Reading edits in a minibinder against a predicted ester cyclase

The target is a predicted ester cyclase from Pseudomonadota, possibly one domain of a longer protein.

Target sequence: MPALAARNLQPPDAGKIKEVYAPNVQWHGPLMKELYGTASVTHQTLALIGMIPDGAWLPQHICSNPCDEGGTKVAVRWIIEGHHLGYGELGKPTGERLFVMGMSHYHIINGKIVDEWVIYDHLALLAQIKLGQMEEA

Starting binder sequence, the first baseline: HFFFFFFFFFYFFENYSPDFKDYYKDYGVFEMKQFDLYFALRAGKSKEVLEEKLNSLKDQFNFLEKKHPKLFSEFKDIPLIALNRLIERYKRQ

Predicted structure:
Amino acid sequence: MPALAARNLQPPDAGKIKEVYAPNVQWHGPLMKELYGTASVTHQTLALIGMIPDGAWLPQHICSNPCDEGGTKVAVRWIIEGHHLGYGELGKPTGERLFVMGMSHYHIINGKIVDEWVIYDHLALLAQIKLGQMEEA
Amino acid sequence: HFFFFFFFFFYFFENYSPDFKDYYKDYGVFEMKQFDLYFALRAGKSKEVLEEKLNSLKDQFNFLEKKHPKLFSEFKDIPLIALNRLIERYKRQ
Repeated sequence: MPALAARNLQPPDAGKIKEVYAPNVQWHGPLMKELYGTASVTHQTLALIGMIPDGAWLPQHICSNPCDEGGTKVAVRWIIEGHHLGYGELGKPTGERLFVMGMSHYHIINGKIVDEWVIYDHLALLAQIKLGQMEEA
Repeated sequence: HFFFFFFFFFYFFENYSPDFKDYYKDYGVFEMKQFDLYFALRAGKSKEVLEEKLNSLKDQFNFLEKKHPKLFSEFKDIPLIALNRLIERYKRQ
């Protein structure tokens, strides 16, 4: 299991990304976002921490299987809990409580992640922010 | 995996208005068409197949705006960002 998929993510730092990710990692996320290489993954991780600085990544279920093409495929169902306290892809900080459920799929070769897919409900995340603020008005 | 995905939808339905739940279902159709095009692009399907799937996705995008104008306006960036990224990937084929 990669260290970033472990139970307690507070606080993973950028130094650990090079330990767990291959230099040529391909990363796939919501809204058809694609990133390449450890520098991009580091930027994404720092951006997430900046938006939700009190965020806790909580893996709920982990399973793995050997892959016919080599290495290991790992699936993680997880939760992130925290508050929208920083600027980023979610806009200006709103202070709203965030509860995000998601899943990540990793392909690990020689102890390093070469492919990662991340899925979470981005619409539900924005709804927590936008609809809560509408009710307060 | 199927139950995990299904569990997200049911949890969400319990906490939101009927209007948002209806929008969420129609957005789900957009998301399915989004992945249908994505995997067709990865598989290197013919230009004719890719164009058909792209048009189907665009039709669903326009349907979201027509049927749910208020909620579409509030959440337009979600399907728009994904659509634009897929259009750019299609153009590079």

No laboratory affinity measurements support what follows; the structures and the binding outcomes alike are computed predictions.

1. Relative to the baseline, would Y24F + F75W + R89Y be expected to raise or lower binding to the target? Result: Lower it, most likely, by a clear margin in the prediction, so the starting design remains the baseline. Y24 sits on binder helix 2, F75 and R89 on helix 4. Neither the baseline nor the mutant settles into a trustworthy predicted placement on the target, so there are no contacts to compare and the drop stays unexplained.

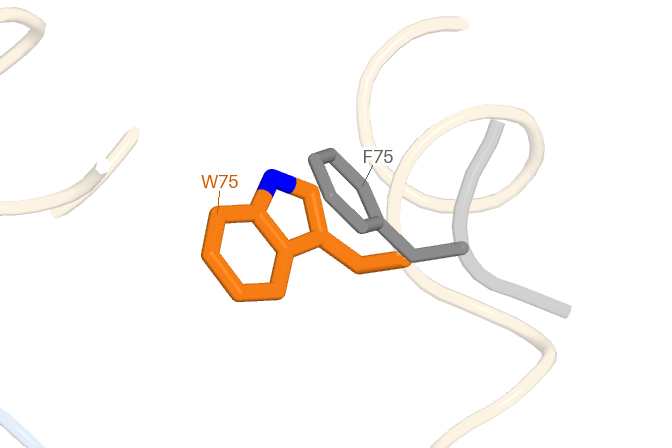
Close-up of F75W, with the old binder laid onto the new pose, the old side chain gray and the new one orange; target residues would be blue, but none is close enough to be drawn. The close-ups each come from a single predicted structure, whose polar contacts are dashed; the text counts only contacts that most of the models share.

2. How is predicted binding affected by F7P + S73E? Result: Positively, and clearly so; this mutant becomes the baseline. F7 lies in a binder loop near the start of the chain, S73 on helix 4. The complex now has a readable predicted pose, yet neither P7 nor E73 holds a lasting contact with the target. The benefit may therefore be indirect: proline stiffens a loop, which could help the binder hold its shape. The two edits arrive together, so neither can claim the gain.

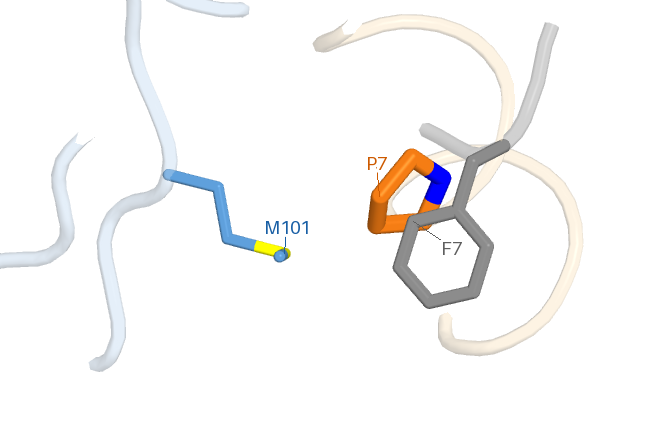
Close-up of F7P, with target residue M101 drawn.

3. What's the predicted binding verdict on Y38F + F39R + E74R? Result: Unfavorable: much weaker binding, and the baseline stands. In the baseline, Y38 on helix 2 lies against target M32 and W117 and hydrogen-bonds to target E34, while its neighbor F39 only grazes W117. On helix 4, E74 forms a salt bridge with target K130. The mutant has no dependable pose, so its own contacts can't be read. A likely contributor is E74R, which puts a positive charge where the partner is also positive.

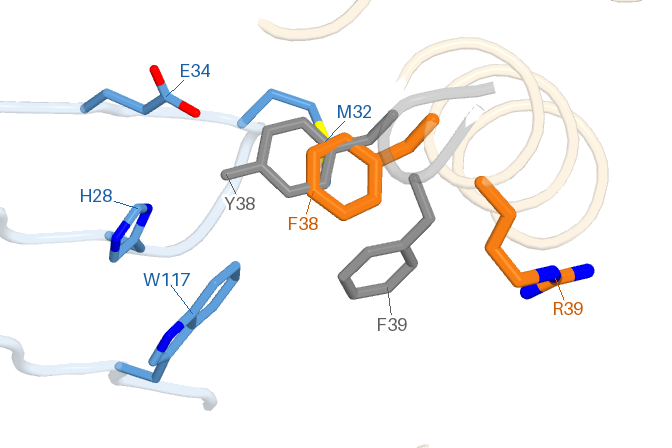
Close-up of Y38F and F39R, with target residues H28, M32, E34 and W117 drawn.

4. Is predicted binding lost with N15H + Y16N + F35M? Result: Yes, binding declines sharply in the model, and the baseline is kept. Y16, in the loop after helix 1, rests on target A127, and F35 on helix 2 rests on target M32; N15 has no stable partner. None of these contacts can be traced in the mutant, whose placement is uncertain. Y16N probably hurts, since a small polar side chain replaces a large aromatic one beside a nonpolar alanine, but the trial can't separate the three edits.

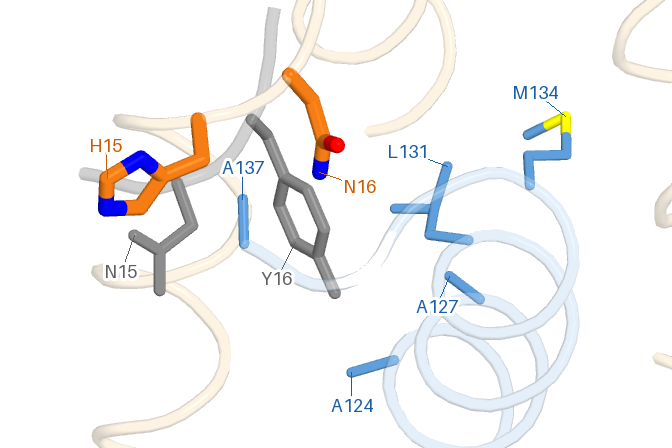
Close-up of Y16N and N15H, with target residues A124, A127, L131, M134 and A137 drawn.

5. Relative to the baseline, would Y38V + R85F be expected to raise or lower binding to the target? Result: Lower it, most likely, and by a lot; the baseline doesn't change. Y38 brings its contacts with target M32, W117 and E34. R85, on helix 4, hydrogen-bonds through its side chain to the backbone of target L31 and lies along M32 and K33. The mutant's pose is too uncertain to show what replaces them. Phenylalanine's side chain can't form arginine's hydrogen bond, which may account for part of the fall.

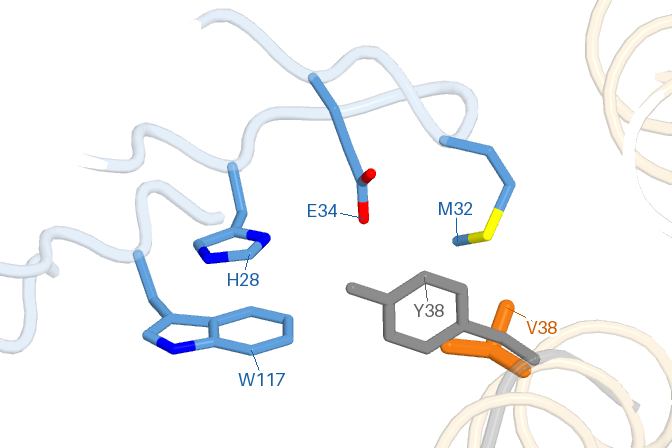
Close-up of Y38V, with the mutant laid onto the earlier design's pose and target residues H28, M32, E34 and W117 drawn.

6. How is predicted binding affected by Y16M + Y38N + E74Q? Result: It isn't, really; the mutant comes out about level and isn't carried forward. M16 loses the steady contact with target A127. N38 still touches target M32 but gives up W117 and the hydrogen bond to E34. Q74 loses the salt bridge with target K130, though the binder's backbone there still hydrogen-bonds to it. The pose shifts, and binder F6 now meets target I79, F99 and M101. Those new nonpolar contacts may offset the losses.

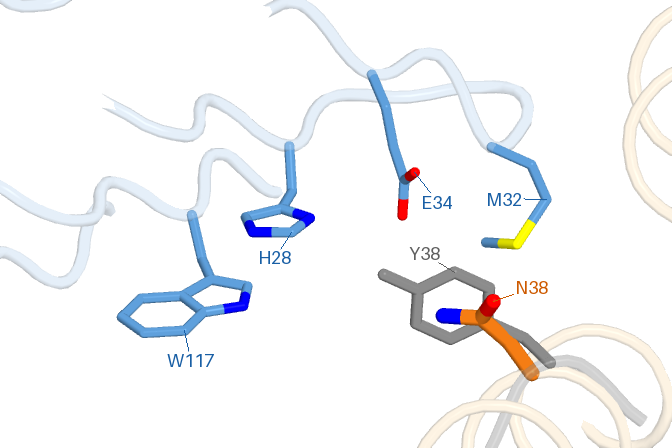
Close-up of Y38N, with target residues H28, M32, E34 and W117 drawn.

7. What's the predicted binding verdict on F4Y + Y38K + R42K? Result: Unfavorable: weaker binding, so the baseline holds. F4, in the loop at the start of the binder, only grazes target M103, and R42 on helix 2 is similarly light on H28 and W117. Y38 has more to lose, with its contacts to M32, W117 and E34. The mutant gives no reliable pose. A charged lysine is probably a poor match for the nonpolar surfaces of M32 and W117, though the edits aren't tested apart.

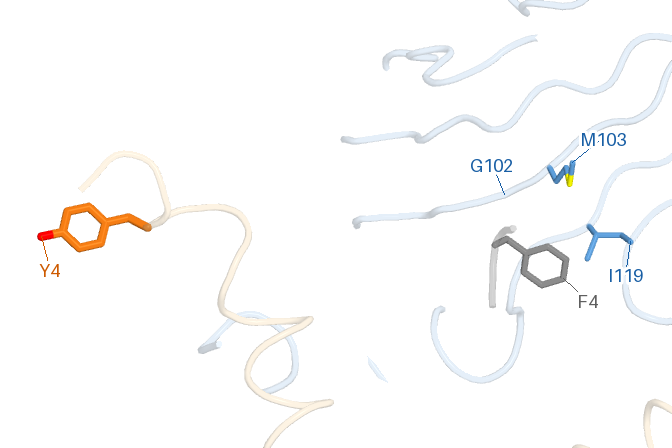
Close-up of F4Y, with the mutant laid onto the earlier design's pose and target residues G102, M103 and I119 drawn.

8. Is predicted binding lost with Q34K + R42A? Result: Yes, binding declines, and the predicted drop is large; the baseline survives. Both residues are on helix 2. Q34 rests against target M32, while R42 makes slight contact with H28 and W117. The mutant's position on the target is unresolved. Lysine brings a charge to nonpolar M32, and alanine is too short to reach as arginine does. Even so, these modest contacts don't fully explain so large a loss.

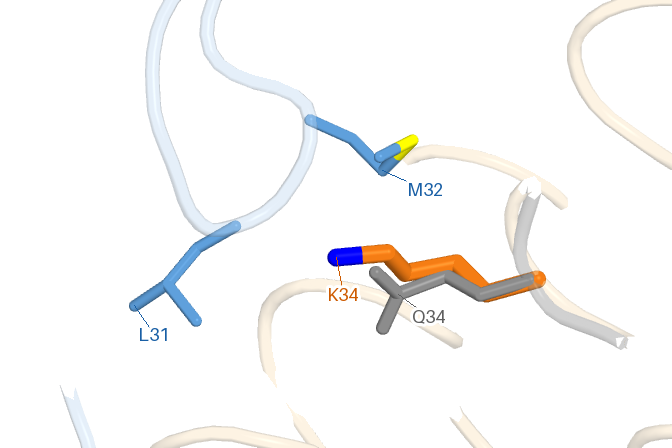
Close-up of Q34K, with the mutant laid onto the earlier design's pose and target residues L31 and M32 drawn.

9. Relative to the baseline, would F8L + R85Q + R89H be expected to raise or lower binding to the target? Result: Lower it, most likely, and heavily, leaving the baseline in place. F8, in the first loop, covers target M101 and G102. R85 holds the backbone of L31 and lies along M32 and K33, and R89, further along helix 4, forms a salt bridge with target E34. No firm pose remains to show the new contacts. Histidine is shorter than arginine and often uncharged, so a weakened pairing with E34 is one plausible cause among three edits.

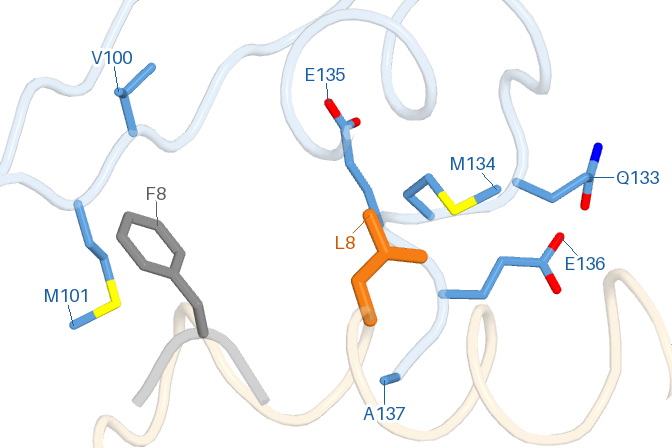
Close-up of F8L, with the mutant laid onto the earlier design's pose and target residues V100, M101, Q133, M134, E135, E136 and A137 drawn.

10. How is predicted binding affected by F35M + E74Q? Result: It isn't, really; the prediction is about even, and the baseline is retained. M35 still rests against target M32, as F35 does. Q74 loses the salt bridge with target K130, while the backbone hydrogen bond at that position remains. Methionine is large and nonpolar like phenylalanine, which probably explains why the contact with M32 survives the exchange.

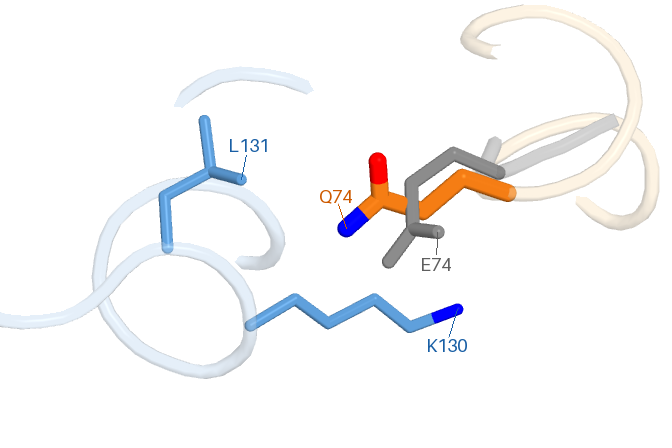
Close-up of E74Q, with target residues K130 and L131 drawn.

11. What's the predicted binding verdict on Y16V + R85W? Result: Unfavorable: weaker binding, and the baseline goes on unchanged. Y16 rests on target A127; R85 hydrogen-bonds to the backbone of L31 and lies along M32 and K33. The mutant's contacts are unknown because its pose isn't trustworthy. Tryptophan swaps a long, flexible, charged arm for a bulky ring, which may not follow the same path to L31. Valine is also much smaller than tyrosine, so the blame can't be divided.

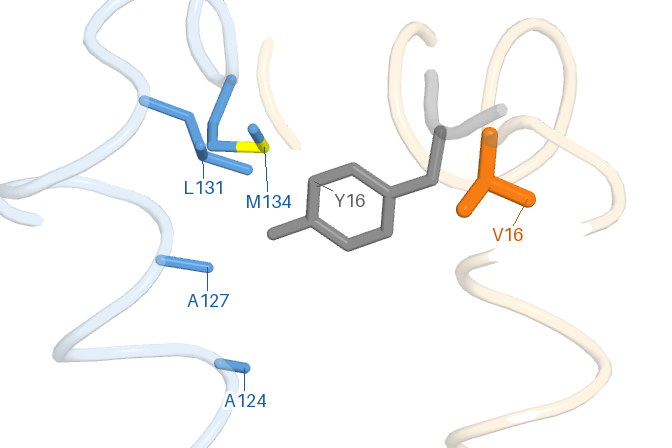
Close-up of Y16V, with the mutant laid onto the earlier design's pose and target residues A124, A127, L131 and M134 drawn.

12. Is predicted binding lost with Y11Q + F75M? Result: Yes, binding declines clearly in the model, and the baseline stays. Y11, on helix 1, has no lasting target contact. F75, on helix 4, is a broad anchor, lying across target L123, L126, A127, K130 and L131. The mutant no longer has a well-defined placement. Methionine is nonpolar too, but it lacks the wide, rigid ring and may cover this patch less well. Y11Q could also contribute.

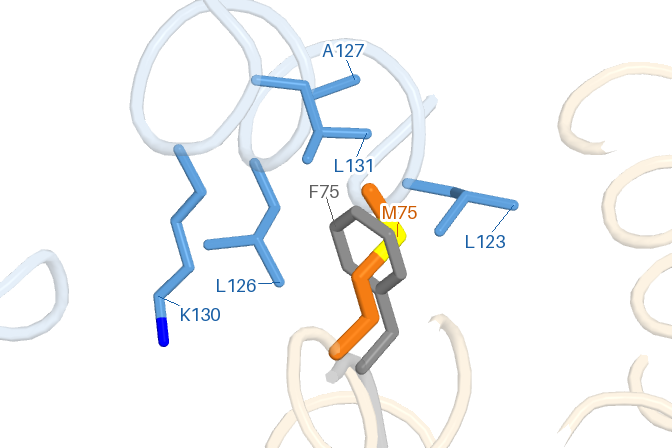
Close-up of F75M, with target residues L123, L126, A127, K130 and L131 drawn.

13. Relative to the baseline, would F4E + N15W + R85E be expected to raise or lower binding to the target? Result: Lower it, most likely, by a clear amount, so the baseline isn't replaced. F4 barely meets target M103 and N15 has no stable partner, whereas R85 bonds to the backbone of L31 and lies along M32 and K33. The mutant's own contacts can't be determined. Glutamate is shorter than arginine and probably can't stand in for it at L31, even though its charge is opposite to that of K33.

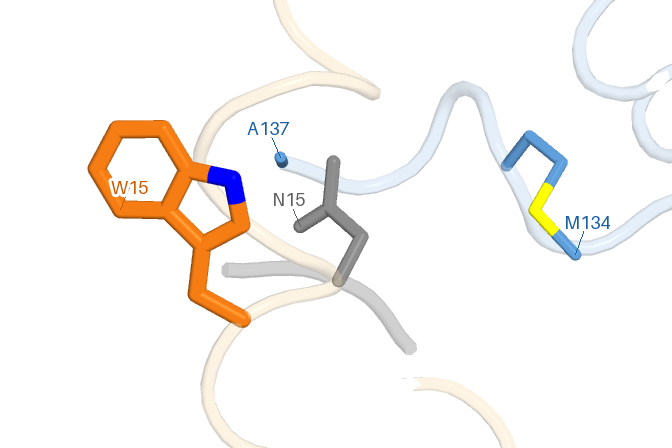
Close-up of N15W, with the mutant laid onto the earlier design's pose and target residues M134 and A137 drawn.

14. How is predicted binding affected by F4R + F39W? Result: It isn't, really; the mutant ranks about equal and is set aside. R4 has no steady target contact, where F4 has only a faint one with M103. W39 keeps the light touch on target W117 that F39 has. The whole pose shifts somewhat. Little contact is at stake at either position, which probably explains the small effect.

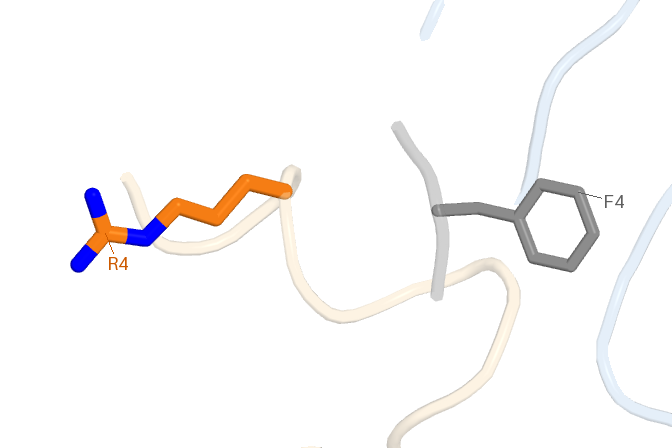
Close-up of F4R, with the old binder laid onto the new pose; no target residue is close enough to be drawn.

15. What's the predicted binding verdict on Y16A + R85Y? Result: Unfavorable: far weaker binding, and the baseline is untouched. Y16 lies on target A127, and R85 reaches the backbone of L31 while lying along M32 and K33. With no convincing pose for the mutant, neither replacement can be seen at work. Alanine leaves almost no side chain to cover A127, a likely cost, while R85Y gives up arginine's length and charge in the same step.

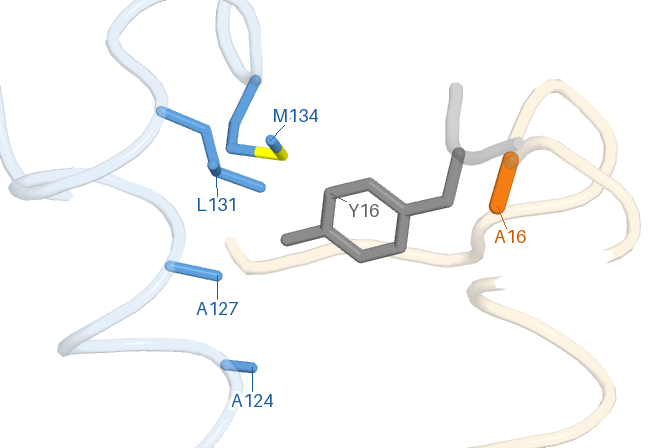
Close-up of Y16A, with the mutant laid onto the earlier design's pose and target residues A124, A127, L131 and M134 drawn.

16. Is predicted binding lost with F12W + Y24K + F35L? Result: Yes, binding declines steeply in the prediction, and the baseline remains. F12, on helix 1, rests on target Q128. Y24, on helix 2, hydrogen-bonds to target D121 and lies against D121 and L123, while F35 covers M32. The mutant has no clear pose. Lysine could attract D121 by charge, but it loses the aromatic ring beside L123, which may matter more. The other two edits may share the blame.

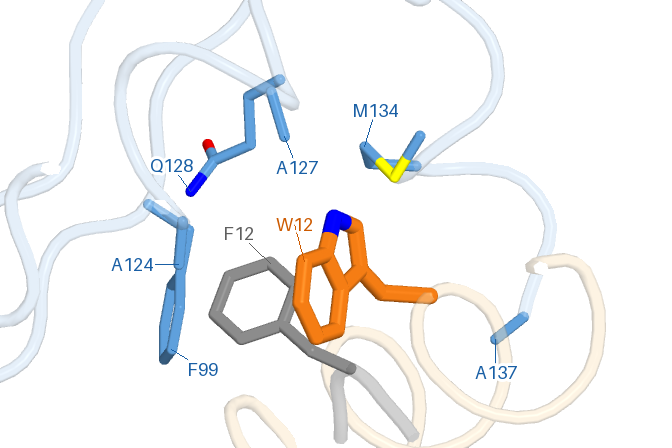
Close-up of F12W, with the mutant laid onto the earlier design's pose and target residues F99, A124, A127, Q128, M134 and A137 drawn.

17. Relative to the baseline, would F9G + F35Y + P79A be expected to raise or lower binding to the target? Result: Raise it, most likely, and by a large margin; this mutant is the new baseline. In the first loop, F9 has no steady contact, but the backbone of G9 hydrogen-bonds to target D121. Y35 keeps F35's contact with M32, and position 79 on helix 4 stays clear of the target. Elsewhere, F13 now lies on A124 and A127, and Y16's side chain hydrogen-bonds to the backbone of A127. Glycine's lack of a side chain may let the loop come closer, but the gain belongs to all three edits together.

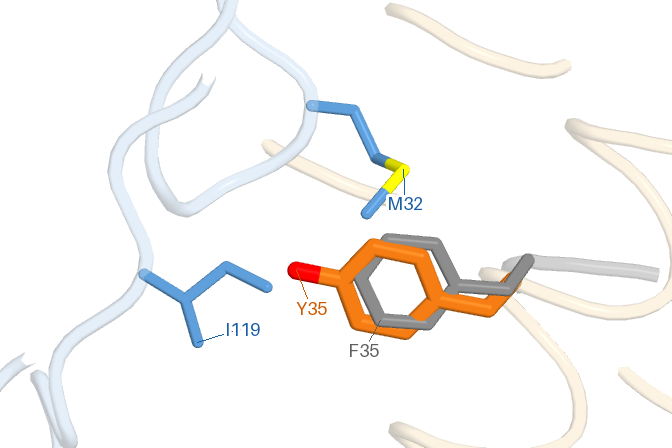
Close-up of F35Y, with target residues M32 and I119 drawn.

18. How is predicted binding affected by F13L + Y38L? Result: Positively, by a clear step, and the mutant is carried forward. L13 gives up F13's contacts with target A124 and A127. L38 keeps M32 and W117 but loses Y38's hydrogen bonds to H28 and E34. In exchange, F12 reaches Q133, N15 reaches M134, and Y16's hydrogen bond moves from the backbone of A127 to that of G132; F75 loses L131. Leucine is nonpolar, so it probably suits M32 and W117 well enough to make up for the lost polar contacts.

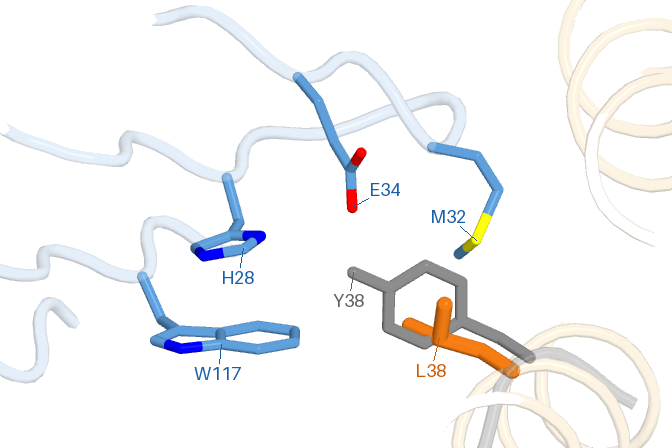
Close-up of Y38L, with target residues H28, M32, E34 and W117 drawn.

The best design overall is this last mutant, which combines F7P, S73E, F9G, F13L, F35Y, Y38L and P79A. It is predicted to bind far better than the starting design, with a confident modelled interface.

Final binder sequence: HFFFFFPFGFYFLENYSPDFKDYYKDYGVFEMKQYDLLFALRAGKSKEVLEEKLNSLKDQFNFLEKKHPKLFEEFKDIALIALNRLIERYKRQ

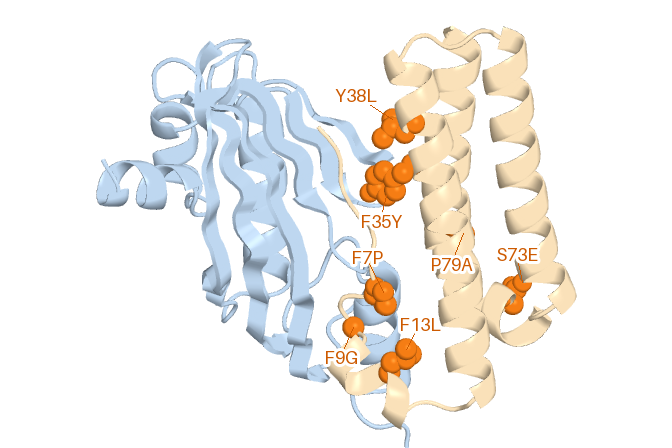
The whole final complex, with the target pale blue, the binder pale orange, and the side chains that differ from the start shown as orange spheres.

What this target wants from a binder

The predictions favor a mostly nonpolar interface held in place by a few well-matched charges. On helix 4, keep F75 against target L123, L126, A127 and K130; both tryptophan and methionine appear there only in weaker mutants. Keep R85 as well, for the backbone of L31: every replacement tried falls, though always alongside other edits. R89 pairs with target E34 and is best left as arginine. Position 74 faces K130, so glutamate suits it, glutamine is tolerated, and a positive charge is best avoided.

On helix 2, position 38 needs a side chain that suits M32 and W117. Leucine does best, and asparagine passes in one combination, while lysine, valine and phenylalanine occur only in losing sets. Position 35 also meets M32 and accepts tyrosine or methionine. Keep Y24 for D121 and L123.

In the loop after helix 1, Y16 covers A127 and L131 and bonds to the backbone of G132. Small replacements there accompany losses, though methionine once breaks even. Position 4 matters less by contact, and arginine is tolerated there. Because most edits are tested in groups, these remain leanings of the model, not proven rules.